Side-chain replacements in a minibinder against Mdy2

The target is the ubiquitin-like protein Mdy2 of Saccharomyces cerevisiae.

Target sequence: MAHHHHHHVDDDDKMDNAAVHLTLKKIQAPKFSIEHDFSPSDTILQIKQHLISEEKASHISEIKLLLKGKVLHDNLFLSDLKVTPANSTITVMIKPNP

Starting binder, 66 residues: SELSFEELLEEIREYMKDPEAFEEFLEWIREDFRELARRDPERAERVIYNFLKAFLEVLKEEMASQ

Computed backbone of the complex, before any changes:
């Protein structure tokens, strides 16, 4: 039990800085643009999983995500992305069906 | 005039500047088109071409936003 260092140095200091707000935009038809807040400790894989949960894709293997002209590896942490409030759009590409 | 398939590939390669990533991206697409390419190679090429054209547009847009 955090005793005397448990005074109300509040948790608010962490909460606003924890979210990574991203726009996930697909320009291929069928087009979409959706927004979501992620944790900085999430990886690119968690973005792909979110797209599946939103029924934008069926399998991880059909999704590629791009930022600033680079295809993002699944294991890259979101805290390592160089996003700003003005440039927080991740482009979604989904492999066409044969 | 519209790019040939080979010209499209060359432009994508120049924008990506990473030959290994480019080859991985191509193989990622082609792995699902192997059966169609045997049965109907012209259709497979058309579908892949259109997807790669969309990819090039994404690359151009993202590089221009720098």
């Amino acid at each position: 039990m955090a005793h005397h260092h448990h005074h109300h140095v509040d948790d608010d200091d962490k909460m606003d800085n924890a979210a990574v707000h991203l726009t996930l935009k697909k320009i291929q038809a069928p087009k979409f643009s959706i927004e979501h807040d992620f944790s900085p400790s999430d990886t690119i894989l968690q973005i792909k999983q979110h797209l599946i949960s939103e029924e934008k894709a069926s399998h991880i293997s059909e999704i590629k995500l791009l930022l600033k002209g680079k295809v993002l590896h699944d294991n890259l942490f979101l805290s390592d992305l160089k996003v700003t409030p003005a440039n927080s759009t991740i482009t979604v590409m989904i492999k066409p069906n044969p | 005039s519209e790019l040939s398939f080979e010209e499209l590939l060359e432009e994508i390669r120049e924008y990506m500047k990473d030959p290994e990533a480019f080859e991985e991206f191509l193989e990622w697409i082609r792995e699902d088109f192997r059966e169609l390419a045997r049965r109907d190679p012209e259709r497979a090429e058309r579908v892949i071409y259109n997807f790669l054209k969309a990819f090039l547009e994404v690359l151009k847009e993202e590089m221009a936003s720098q």

Every structure and binding effect described here is a computational prediction, not a measurement.

1. The binder bearing phenylalanine in place of Trp28 and aspartate in place of Phe51 is predicted to engage the target more tightly than the starting design does. Trp28, in the second helix, hydrogen-bonds to the target's Ser61 backbone and Lys95; Phe28 gives up those bonds and lies against target residues Lys64, Met93, Ile94 and Lys95. Position 51, in the third helix, leaves the target's Met93–Pro96 stretch for its Gln28. The binder shifts, bringing its Met16, Glu24 and Phe25 into contact but breaking the salt bridge from its Asp32. The new seating may explain the gain, though neither replacement is isolated. This mutant becomes the current lead.

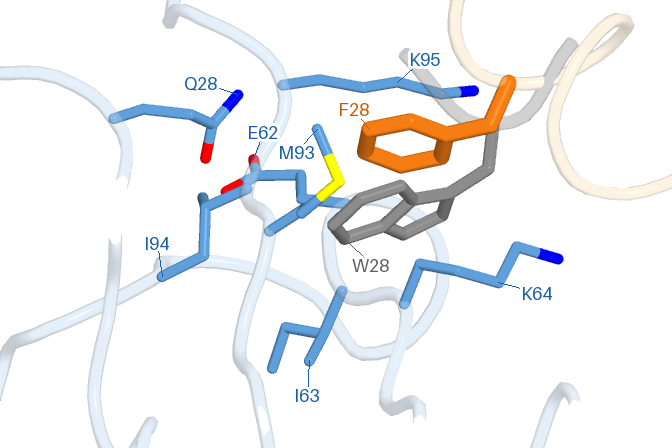
Phenylalanine (orange) in place of Trp28 (gray) near target residues Lys64, Met93 and Lys95 (blue), with the old binder overlaid on the new pose. Throughout, dashed lines are the polar contacts of just the one model drawn; the text follows the consensus of the predictions, so the two can differ.

2. For the mutant with glutamine in place of Glu24 and tyrosine in place of Glu31, the modelled interface binds far worse. No reliable pose emerges. In the current lead, Glu24 hydrogen-bonds to the target's His73 and Glu31 forms a salt bridge with its Lys95, so losing both negative charges is a plausible cause.

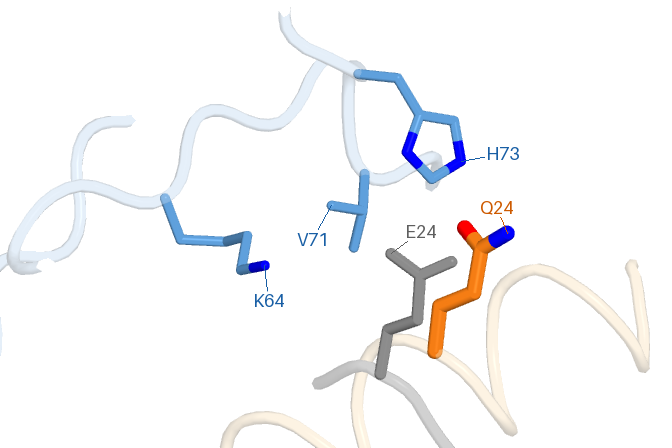
Glutamine in place of Glu24, with target residues Lys64, Val71 and His73.

3. With leucine in place of both Phe55 and Val58, predicted binding worsens sharply. The binder's position becomes uncertain. Phe55 normally covers the target's Ile27, Leu66 and Thr91, while Val58 only grazes that patch; leucine may be too small to substitute for the ring.

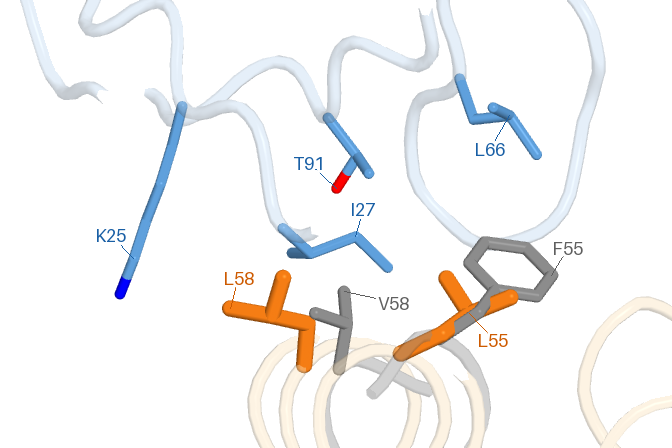
Leucine in place of Phe55 and Val58, with target residues Ile27, Leu66 and Thr91.

4. As a result of asparagine in place of Asp32 and tyrosine in place of Leu59, computed affinity decreases steeply. In the current lead, Asp32 hydrogen-bonds to the target's Gln28 and touches its Pro96, and Leu59 just reaches its Gly69. Lost charge or added bulk could be responsible, but the mutant has no dependable pose to examine.

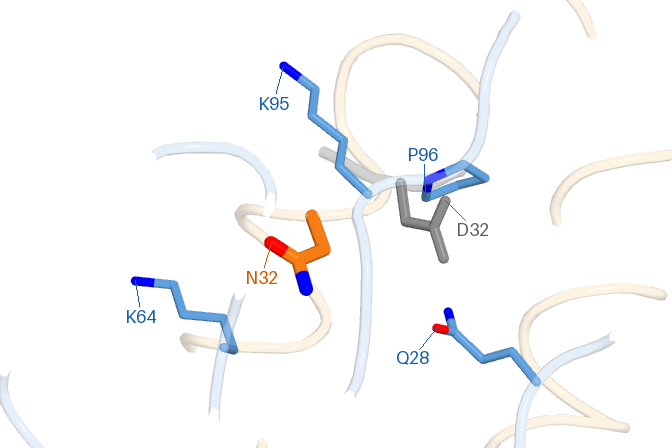
Asparagine in place of Asp32, with target residues Gln28, Lys95 and Pro96.

5. In the predictions, arginine in place of Phe28 with leucine in place of Ile29 appears to compromise binding severely. The complex cannot be modelled with confidence. Ile29 only brushes the target's Met93, whereas Phe28 sits between its Lys64 and Lys95, where another positive charge is probably unwelcome.

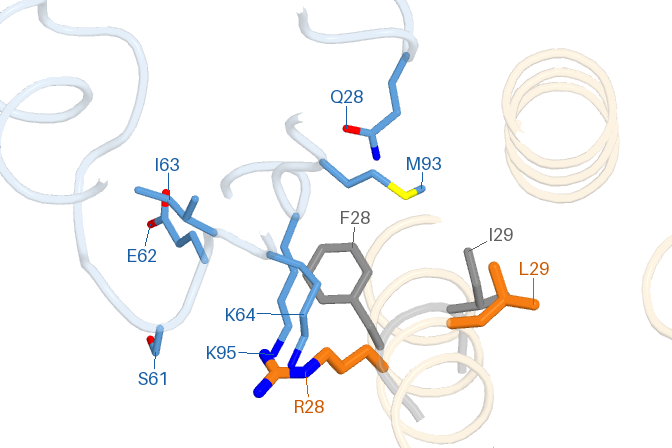
Arginine in place of Phe28 and leucine in place of Ile29, overlaid on the earlier pose near target residues Lys64, Met93 and Lys95.

6. Once leucine is in place of Ile29 and aspartate in place of Ala54, the binder is expected to hold the target much more loosely. Leu29 makes no lasting contact, and position 54 exchanges the target's Ile27 for a salt bridge with its Lys31. That gain seems not to offset losses elsewhere, including the bridge from binder Glu31 to target Lys95 and the contact of binder Phe55 with target Leu66.

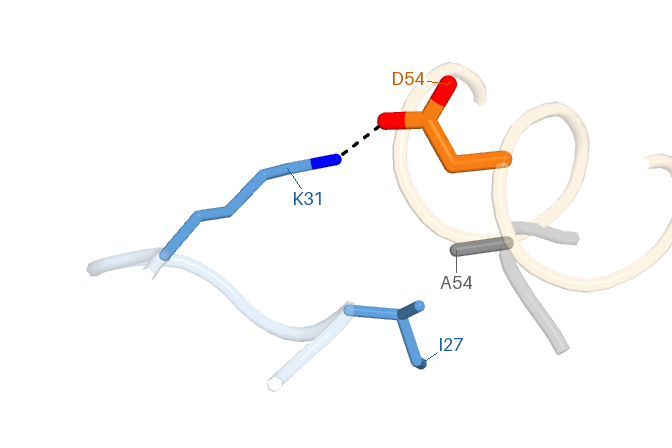
Aspartate in place of Ala54, with target residues Ile27 and Lys31.

7. The binder bearing phenylalanine in place of Leu36 and leucine in place of Phe55 is predicted to engage the target far less tightly than the current lead does. Position 36 loses the target's Pro96, and Leu55 keeps its Ile27 but not Leu66 or Thr91. Both mutants containing Leu55 fare badly, suggesting that the ring is needed to span this patch.

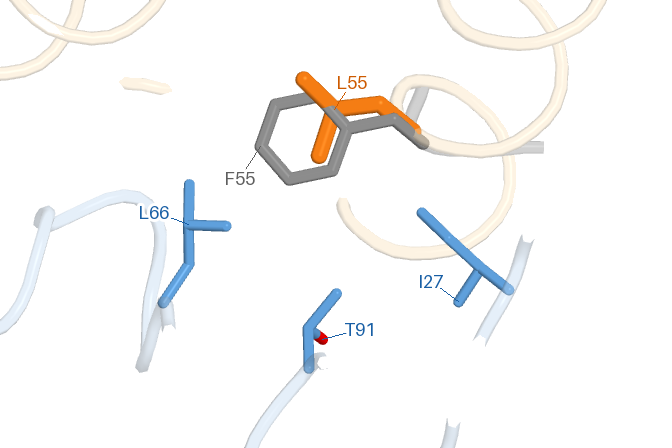
Leucine in place of Phe55, with target residues Ile27, Leu66 and Thr91.

8. For the mutant with arginine in place of Glu35 and phenylalanine in place of Arg39, the computed interface binds much worse. No clear binding arrangement is found. In the current lead, Glu35 rests on the target's Pro96 and Arg39 has no stable contact, so the contacts say little about so large a loss.

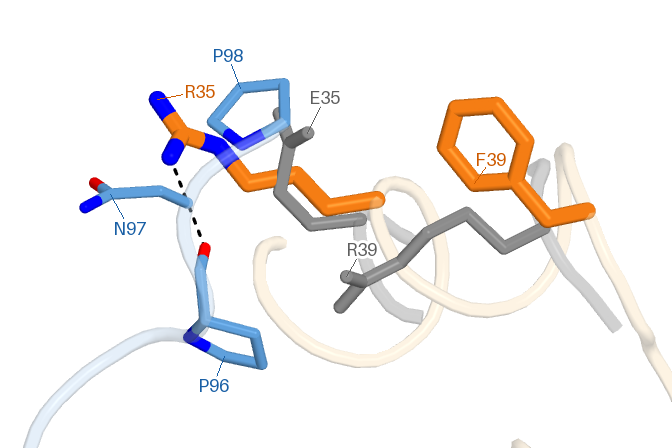
Arginine in place of Glu35 and phenylalanine in place of Arg39, with target residues Pro96, Asn97 and Pro98.

9. With glutamate in place of Asp51 and tyrosine in place of Glu62, modelled binding worsens greatly. The pose is unresolved. Asp51 normally lies against the target's Gln28, and the binder's Glu62 hydrogen-bonds to the backbone of target Lys68. A bulky neutral ring may suit that lysine-bearing loop poorly, although the longer acid at 51 could also contribute.

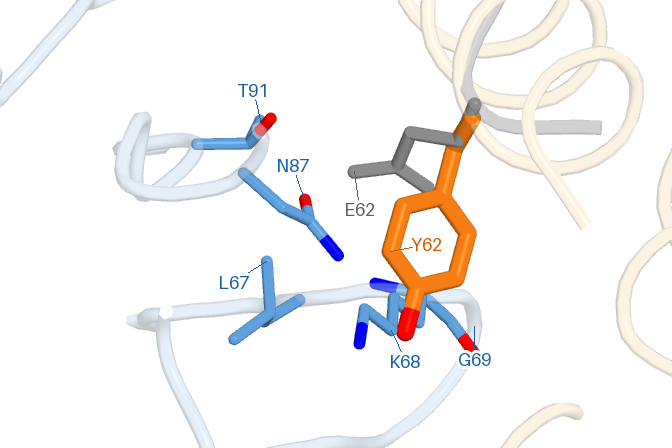
Tyrosine in place of binder Glu62, overlaid on the earlier pose near target residues Lys68, Gly69 and Thr91.

10. As a result of asparagine in place of Phe55 and threonine in place of Val58, predicted affinity drops heavily. The model cannot place the binder reliably. Both replacements put polar groups where nonpolar ones face the target's Ile27 and Thr91, probably weakening hydrophobic packing.

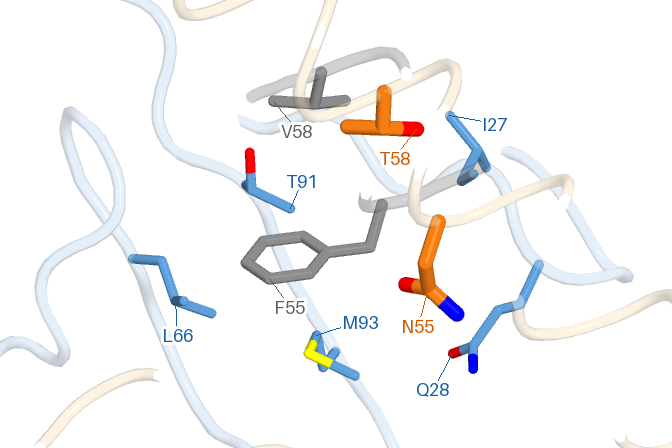
Asparagine in place of Phe55 and threonine in place of Val58, with target residues Ile27, Leu66 and Thr91.

11. Glutamine in place of Glu24 with glutamate in place of Ile29 appears to do serious harm to computed binding. No trustworthy pose results. The pair neutralizes the partner of the target's His73 and puts a charge near its nonpolar Met93; either could be costly.

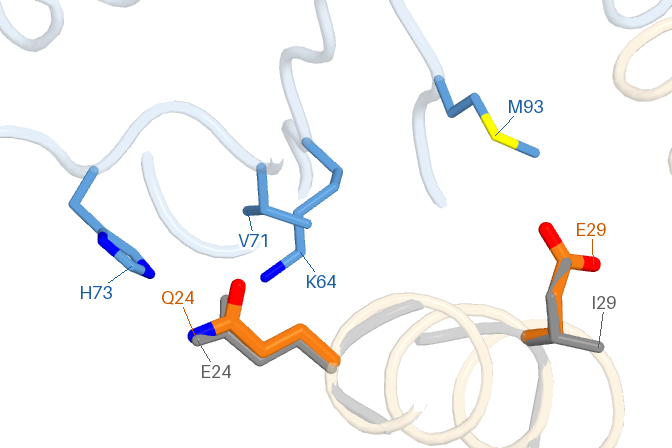
Glutamine in place of Glu24 and glutamate in place of Ile29, overlaid on the earlier pose near target residues Val71, His73 and Met93.

12. Once serine is in place of Ala21 and aspartate in place of Glu57, the binder is predicted to bind the target more tightly. Ala21, in the second helix, only skims the target's Gly69–Val71 loop; Ser21 settles against its Lys70 and Val71 and hydrogen-bonds to the Val71 backbone. Position 57 has no stable contact before or after. A small hydroxyl meeting exposed backbone is thus the likelier explanation, though it is not tested alone. This mutant becomes the current lead.

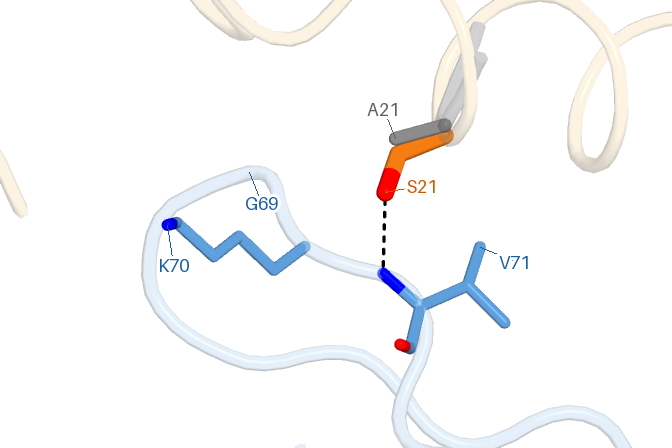
Serine in place of Ala21, with target residues Gly69, Lys70 and Val71.

13. The binder bearing methionine in place of Asp51 and threonine in place of Val58 is expected to engage the target much less tightly than the current lead does. Met51 keeps the target's Gln28 and adds its Met93, Thr58 remains as marginal as valine, and binder Leu36 loses target Pro96. These modest changes do not account for the size of the decline.

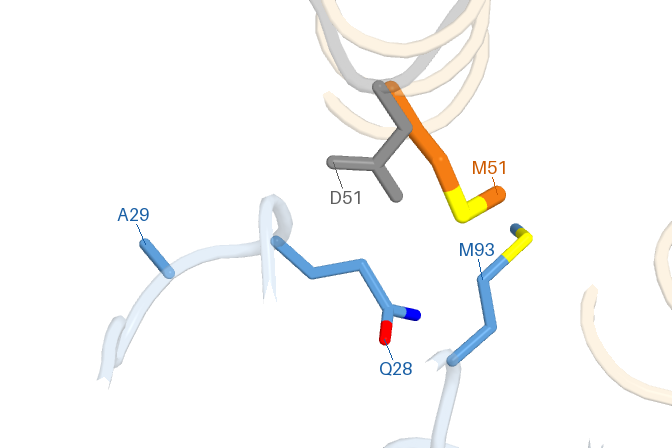
Methionine in place of Asp51, with target residues Gln28, Ala29 and Met93.

14. For the mutant with glutamine in place of Glu35 and serine in place of Asp51, the modelled interface binds far worse. Gln35 sits more closely on the target's Pro96, but Ser51 only grazes its Gln28 loop, and binder Glu31 loses its salt bridge to target Lys95. Removing two acids may weaken attraction to this lysine-rich face.

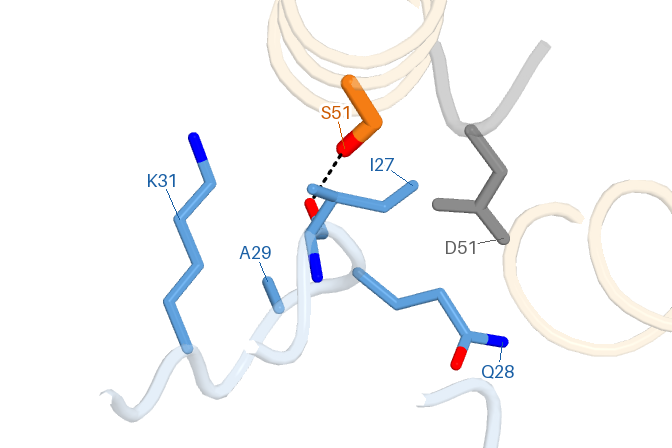
Serine in place of Asp51, with target residues Ile27, Gln28 and Ala29.

15. With tyrosine in place of Phe28 and histidine in place of Arg39, predicted binding worsens. Tyr28 keeps the ring's contacts and adds hydrogen bonds to the backbone of target Ser61 and Glu62. However, His39 lacks the bond that Arg39 makes to the target's Asn97 backbone in the current lead, and binder Glu24 loses target His73. The new bonds seem not to repay these losses.

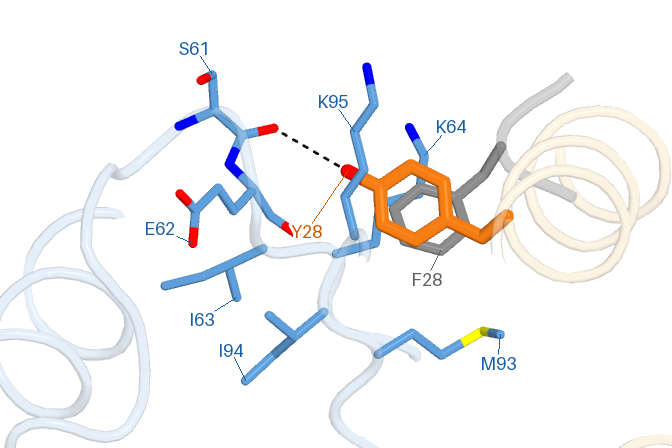
Tyrosine in place of Phe28, with target residues Ser61, Glu62, Lys64 and Met93.

16. As a result of tyrosine in place of both Ala54 and Ser65, computed affinity decreases. Tyr54 extends beyond the target's Ile27 to its Lys25 and Lys31, while position 65 stays peripheral, near its Ala86. Binder Phe55 loses target Leu66, as it does in the Asp54 mutant, so a larger residue at 54 may unseat its neighbour.

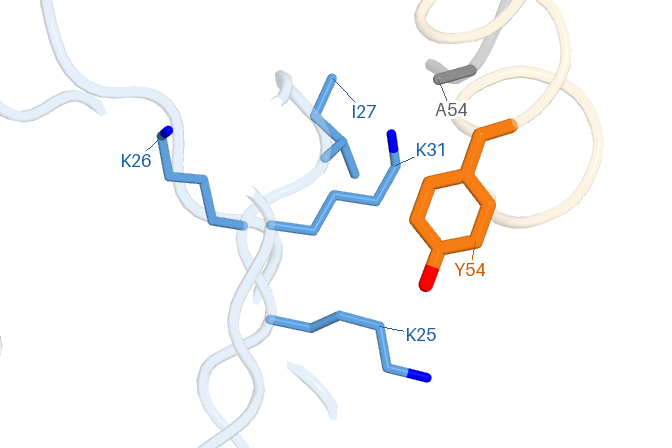
Tyrosine in place of Ala54, with target residues Lys25, Ile27 and Lys31.

17. In the model, asparagine in place of Glu24 with alanine in place of Phe28 appears to compromise binding badly. The binder finds no well-defined position. Alanine cannot fill the ring's space against the target's Lys64 and Met93, and the shorter, neutral asparagine may fail to hold its His73.

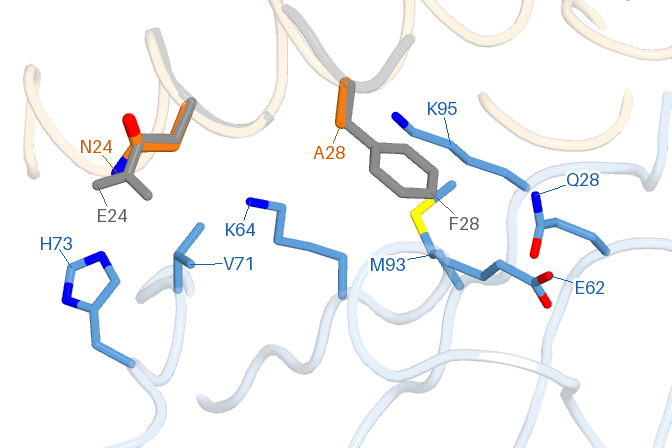
Alanine in place of Phe28 and asparagine in place of Glu24, overlaid on the earlier pose near target residues Lys64, His73 and Met93.

18. Once alanine is in place of Glu24 and aspartate in place of Glu31, the binder is predicted to bind the target more loosely. Ala24 loses the target's His73 and scarcely reaches its Val71. Asp31 keeps the salt bridge to target Lys95 but no longer lies along it, and binder Asp32 and Leu36 leave target Pro96. Side-chain reach seems to matter here as well as charge.

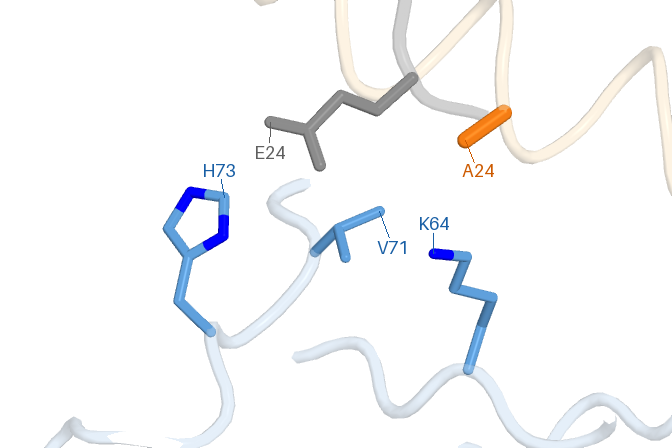
Alanine in place of Glu24, with target residues Lys64, Val71 and His73.

19. The binder bearing leucine in place of Phe28 and lysine in place of Glu35 is expected to engage the target less tightly than the current lead does. Leu28 keeps the target's Lys64 and Met93 but loses its Ile94 and Lys95. Lys35 gains a hydrogen bond to the target's Asn97 backbone, which apparently does not offset the reduced coverage and the loss of target His73 by binder Glu24.

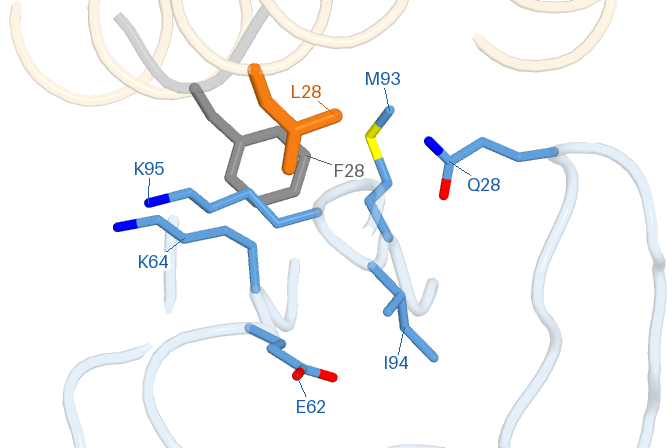
Leucine in place of Phe28, with target residues Lys64, Met93, Ile94 and Lys95.

The best design is mutant 12, which carries Ser21, Phe28, Asp51 and Asp57. Its interface is modelled with confidence, and it is predicted to bind far better than the starting design.

Final sequence: SELSFEELLEEIREYMKDPESFEEFLEFIREDFRELARRDPERAERVIYNDLKAFLDVLKEEMASQ

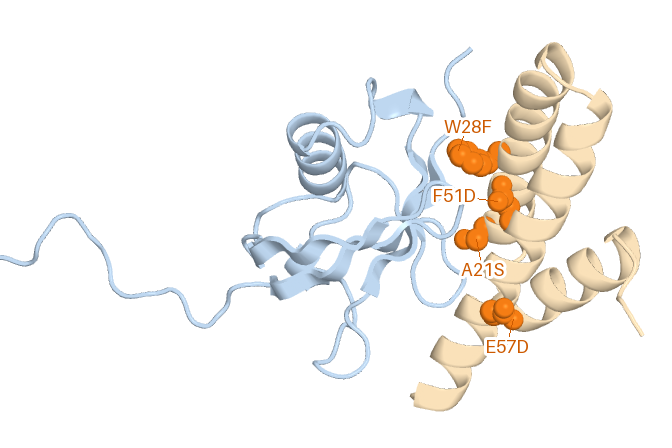
The final complex, with the target pale blue, the binder pale orange and the side chains that differ from the start as orange spheres.

The predictions favor two phenylalanines on the binder: Phe28 across the target's Lys64 and Met93–Lys95, supported by binder Phe25, and Phe55 on the target's Ile27, Leu66 and Thr91. Around them they favor acidic residues, with binder Glu24 at target His73, Glu31 at Lys95, Asp51 at Gln28 and Glu62 at Lys68. Small side chains suit binder positions 21 and 54: serine to bond with the target's Val71 backbone, and alanine against its Ile27. Binder Asp32 and Leu36 hold the target's Pro96, and binder Arg39 reaches its Asn97.

The predictions disfavor shrinking either central ring, placing a positive charge at 28, neutralizing the interface acids or enlarging position 54. A new hydrogen bond or salt bridge does not appear to help when existing contacts are lost with it. Because every mutant carries two replacements, these preferences for individual positions remain inferences.